# Fitting a minibinder to a GrpB family protein

Let's begin with a glycine. It had no side chain to offer, yet from its place in a target loop it touched aromatic rings on separate helices of the binder. The target was a GrpB family protein from Sphingomonadales, and the binder was a helical miniprotein of 66 residues.

Here is the target: MIEIIAHNPLWEKDFMVEREAIRSAMGESLITLHHIGSTAIPGIHAKPVIDMLAVTTSLDALEEAAPALAALGYQAMGAYGIDGRRYFRKDDASGRRTHHLHGYAAGSADIERHLAFRDYLRAHPDIAAQYSLLKQRLVAGAEDYIEGKAPFVLKTQTDALTWYRGRPRAY

And here is the starting binder: QSFEELIKTELSDEDAEELAEDFLSQVPSPEAVEYFLKKFKKAKEEGNKKAYRKALFVLYQYLNSR

Backbone model:
Amino acid sequence: MIEIIAHNPLWEKDFMVEREAIRSAMGESLITLHHIGSTAIPGIHAKPVIDMLAVTTSLDALEEAAPALAALGYQAMGAYGIDGRRYFRKDDASGRRTHHLHGYAAGSADIERHLAFRDYLRAHPDIAAQYSLLKQRLVAGAEDYIEGKAPFVLKTQTDALTWYRGRPRAY
Amino acid sequence: QSFEELIKTELSDEDAEELAEDFLSQVPSPEAVEYFLKKFKKAKEEGNKKAYRKALFVLYQYLNSR
């Protein structure tokens, strides 16, 4: 059963606490950590799982940090089907998923793809609300959750990348 | 663990849905998405976990050949 809830402002606080722990564990290999996914976007119903994107100096450096991340409760999953990614998952004591960590080396196009999606929906609350209503209908059984989301996500990702790349630059 | 190794093991329904979500979010072509959604729907309606994993592998190969 897929469970989604209304946006919880405490998700950002959860992210900020986790960010400091991950920064300490990864040290100089971490360039920056971003809150991504639906929990990073106000107005969207989401699974209560914090998705994070780590921009790292290299994938080798990220792999070397895996024991320190394991001490925080992160299970290393390798690329998990996406070349150029290192994926980690964290569960609470009851076995419920709480965090996903997506690691990419600086310069990866996947970084832009994730940030564009987040920033576009943050900048367009009407589109975020459409996504939230779609998710709620799908959870209520309108159709398969993955199949029902895919057209919206594809269109939004395409629009987000165009928008993100077309934003005015300084000067 | 490589994706080829994941195909050789039994995925839980939750893990398979997560992988499908990840892969579909990265497909740039509406035609390819529509094709693979038909495959996922058919496999799910038939309760065929092997066909579902095959559809995931085909999508993976598409993403890595672009």

Every structure I'll describe, and every change in binding, came from computation rather than measurement. Each design was made from the best binder so far, which I'll call the working design, and replaced it only if predicted to bind better. The mutations were always in the binder.

## The central helices

We start in helix 3 with F40L, where the phenylalanine just grazed the target's E147. When this mutation was made, predicted binding went down. The variant could not be placed reliably on the target, so I can only guess that the ring helped support the binder's own helices.

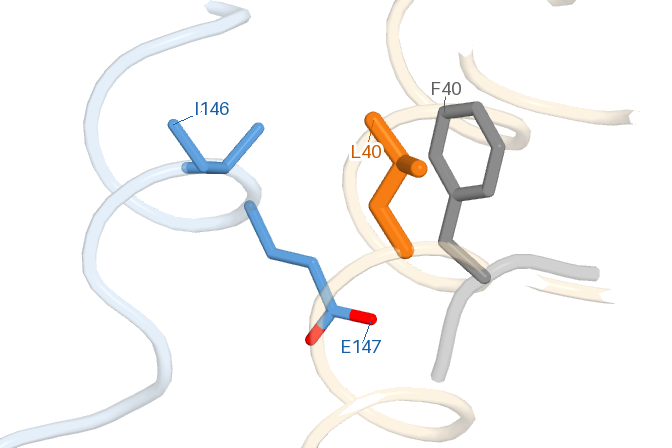
F40L, laid onto the earlier pose beside target I146 and E147, with the old side chain gray, the new one orange and target residues blue. These views use one predicted model apiece and draw its polar contacts as dashes; the text goes by what most predictions agree on, which may be fewer bonds.

In helix 2, E21N replaced a glutamate that lay against the target's I146 and formed a salt bridge with its K149. As far as predicted binding went, this was detrimental. No dependable pose emerged, but asparagine, shorter and uncharged, would presumably serve both partners less well.

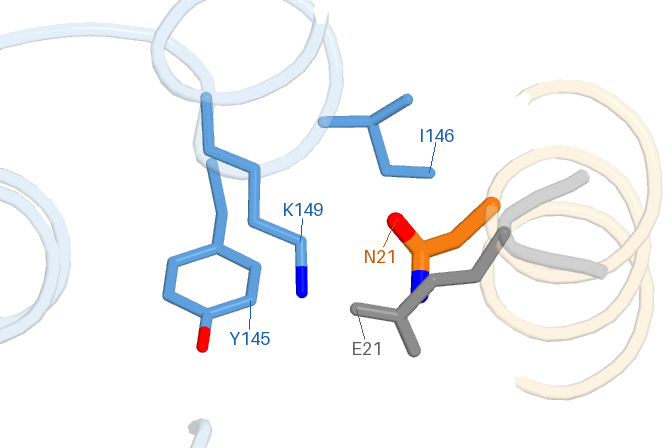
E21N with target Y145, I146 and K149.

E18G removed a side chain that hydrogen-bonded to the target's Y87 and H100 and paired with its R89. Versus the working design, this variant was predicted to be the weaker binder. Its placement was uncertain. Glycine could make none of those side-chain bonds and may also have loosened the helix.

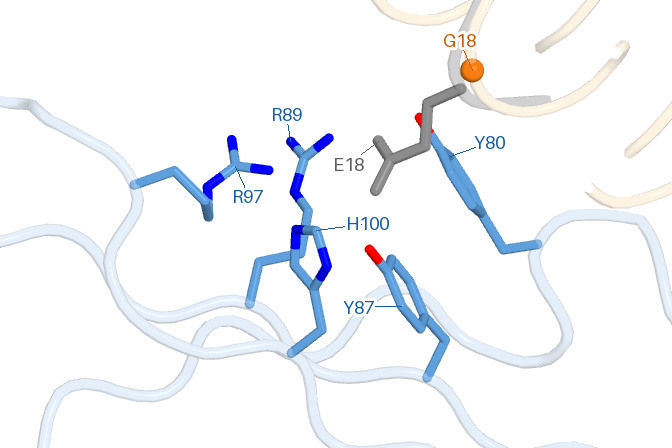
E18G, laid onto the earlier pose, with target Y87, R89, R97 and H100.

E17L and E18M came together, replacing both that glutamate and its neighbour, which rested on the target's I146. Carrying the pair, the binder was expected to attach less firmly. The complex was too uncertain to read. Losing acidic groups near a basic patch was a plausible cause, though I can't divide the blame.

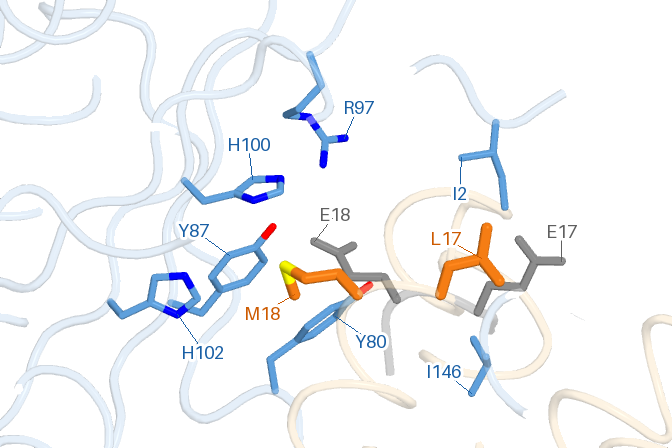
E17L and E18M among target residues including Y87, R97, H100 and I146.

One turn along, D22F put an aromatic ring where an aspartate had paired with the target's R85. Our model suggested that this hindered recognition of the target. It gave no trustworthy pose; the lost charge, the added bulk or both may have been responsible.

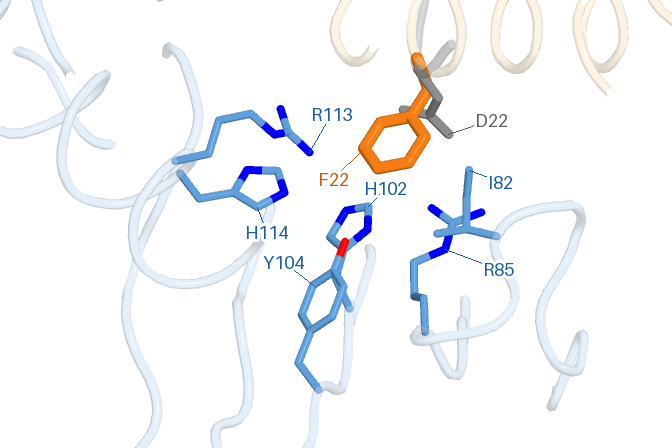
D22F among target residues including I82, R85, R113 and H114.

Near the start of helix 3, P30A changed a proline that sat against the target's L154. With this mutation, predicted binding stayed put, and the working design kept its proline. Alanine only brushed L154, suggesting that this particular contact contributed little.

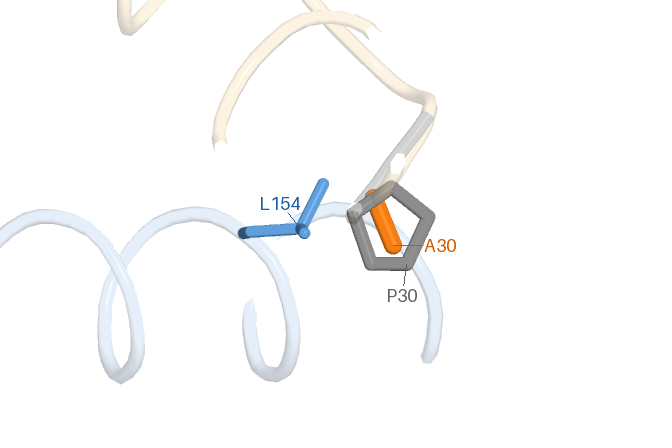
P30A beside target L154.

## The margins of the interface

K8L, in helix 1, replaced a lysine with no lasting target contact. For predicted binding, it was highly beneficial, and it entered the working design.

The leucine made no lasting contact either. Elsewhere, binder F3 settled against target Y80, binder S25 gained a backbone hydrogen bond with target Q157, and binder Q26 bonded to target D110, while binder E18 lost its salt bridge to target R89. Perhaps leucine adjusted how the helices sat together, but no direct contact explained the gain.

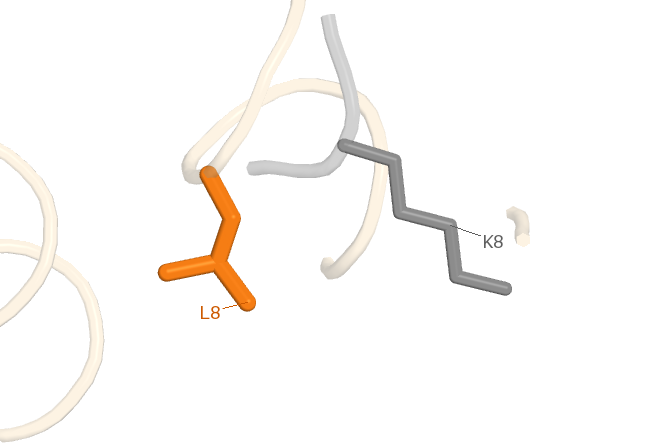
K8L, with the old binder laid onto the new pose and no target residue near enough to draw.

K44S shortened a helix 3 lysine that leaned on the target's D144 and formed salt bridges with both D144 and E147. Against the working design, the variant was computed to be the weaker binder. Serine scarcely reached either acid, so the missing length and positive charge probably mattered.

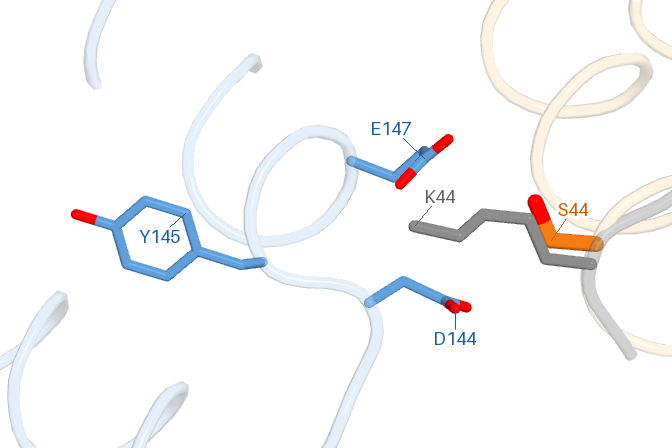
K44S with target D144, Y145 and E147.

Back in helix 2, E17I changed a glutamate that by now only skimmed the target's I2 and I146. With isoleucine there, the binder was predicted to attach far less firmly. The new side chain found no stable partner. Such faint contacts hardly explained so large a loss, though the glutamate's charge or its greater ease in a helix may have counted.

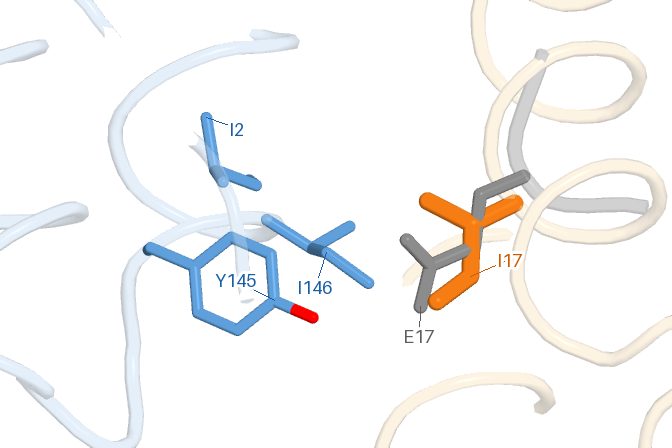
E17I near target I2, Y145 and I146.

## Against the target's helices

V33L lengthened a helix 3 side chain that touched the target's L154. Our model suggested that this greatly enhanced recognition, and it was carried forward. Leucine covered the target's A150 and P151 as well as L154. Binder L24 also met A150, and binder E18 regained its salt bridge to target R89. The extra reach seemed to fill out a nonpolar patch that valine had only partly covered.

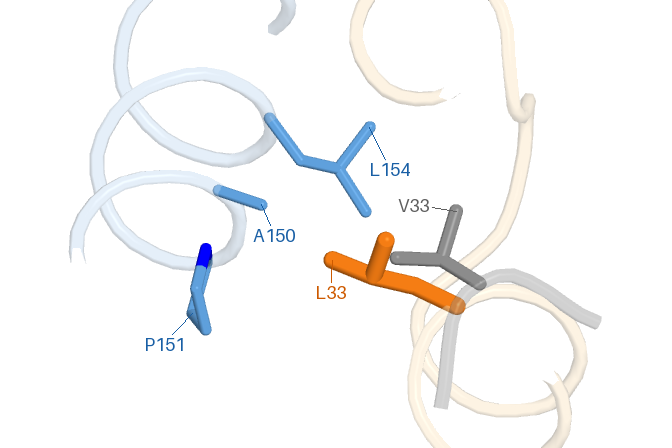
V33L against target A150, P151 and L154.

The next design combined S25E in helix 2 with N64Q in helix 4. The serine had its backbone hydrogen bond with target Q157, and the asparagine lightly touched target G81 and D83. When both mutations were made, predicted binding went up, and both joined the working design.

Binder E25 kept the backbone bond and added a salt bridge to target R113, while binder Q64 hydrogen-bonded to D83. Each longer side chain reached a polar partner, so either or both could have helped.

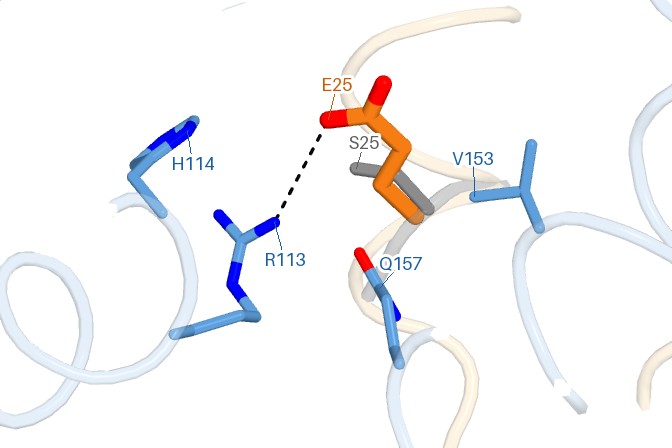
S25E with target R113, H114, V153 and Q157.

## Around the glycine loop

E18I and L19I changed neighbours in helix 2. The glutamate now paired with the target's R89 and R97, and the leucine rested on its Y80. In terms of predicted binding, the combination was severely detrimental.

Neither isoleucine held a target contact, the binder shifted, and its D22 came away from target I82. This fitted the earlier hint that position 18 suited an acid, although the change at 19, or adjacent beta-branched residues in a helix, could also have hurt.

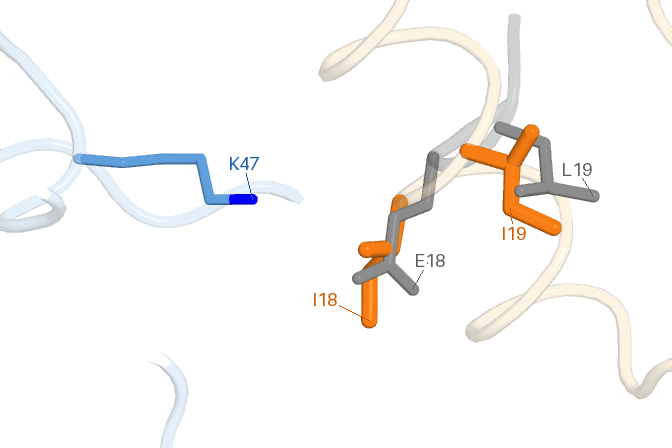
E18I and L19I near target K47, with the old binder laid onto the new pose.

F3Y and F23T bring us back to our glycine, the target's G81. Both phenylalanines touched it, with F3 in helix 1 also meeting target Y80, and F23 in helix 2 meeting target I82. Next to the working design, this was predicted to be a much weaker binder. It had no reliable pose. Threonine gave up a broad nonpolar surface and tyrosine added a hydroxyl to accommodate, and either might have been costly.

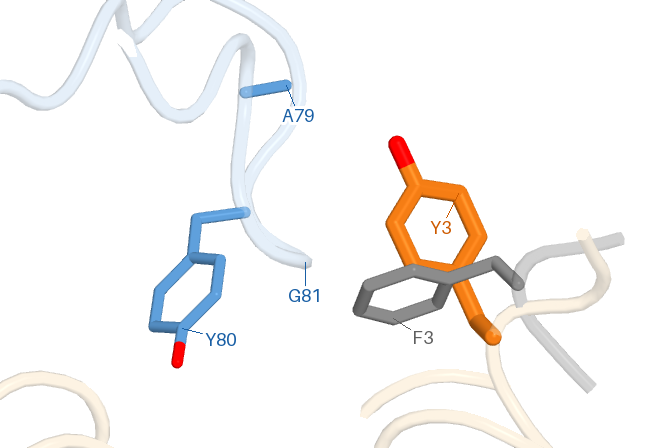
F3Y beside target A79, Y80 and G81.

Y60W enlarged the helix 4 ring that lay on the same glycine. Carrying tryptophan, the binder was expected to attach about as firmly, so tyrosine stayed. The new ring kept the contact and added a hydrogen bond to the glycine's backbone. That bond may merely have repaid the cost of displacing water.

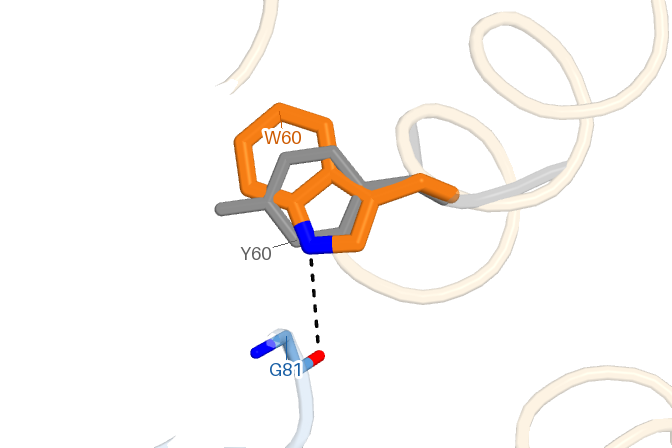
Y60W against target G81.

## The end of helix 3 and the loop beyond

N48D put a charge in a binder loop, where asparagine had no persistent target contact. Our model suggested essentially no effect on recognition, and the mutation was left behind. Aspartate found no partner either, probably because it lay too far from the target.

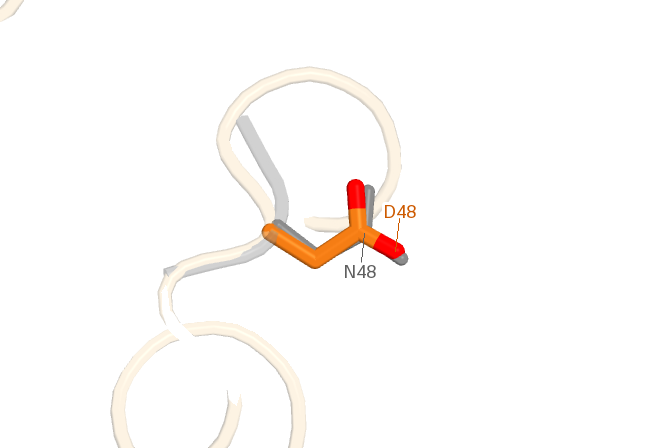
N48D, with no target residue close enough to show.

K44R exchanged a lysine that now lay against the target's D144 and E147, with a salt bridge to the latter. With arginine in its place, predicted binding held about level, so lysine remained. Arginine touched and formed salt bridges with both acids. Set beside the serine result, this suggested that either long, positive side chain would do.

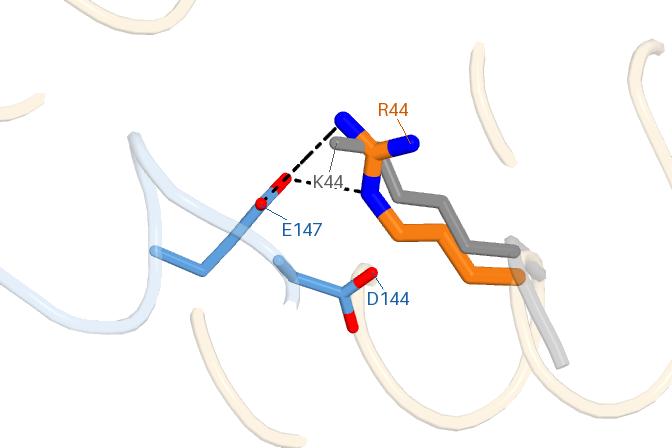
K44R with target D144 and E147.

## The whole interface

The best design carried K8L, S25E, V33L and N64Q. It was predicted to bind far better than the start, with a confidently modelled interface.

Here is its sequence: QSFEELILTELSDEDAEELAEDFLEQVPSPEALEYFLKKFKKAKEEGNKKAYRKALFVLYQYLQSR

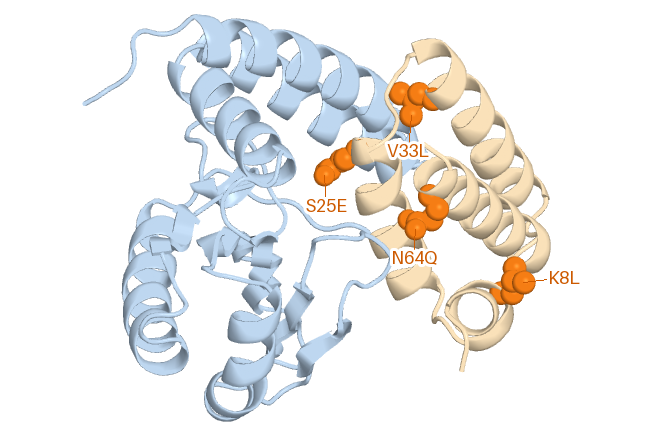
The final complex, with the target pale blue, the binder pale orange and side chains that differ from the start as orange spheres.

So what did this target want? The predictions favored an acidic helix 2, with binder E18 facing target R89 and R97, E21 facing K149, and D22 facing R85. Binder E25 and Q64, tested only together, added polar links to target R113 and D83. In helix 3, they favored leucine at 33 for the target's A150, P151 and L154, and a long, positive side chain at 44 for its D144 and E147. Aromatic rings at binder positions 3, 23 and 60 surrounded the target's glycine, with tyrosine or tryptophan acceptable at 60.

The predictions argued against trading the helix 2 acids for uncharged residues, shortening position 44 to serine, or making F3Y and F23T together. They also favored the binder's L8, E17 and F40, which touched the target faintly or not at all when tested, so don't assume that a residue with few contacts is free to change.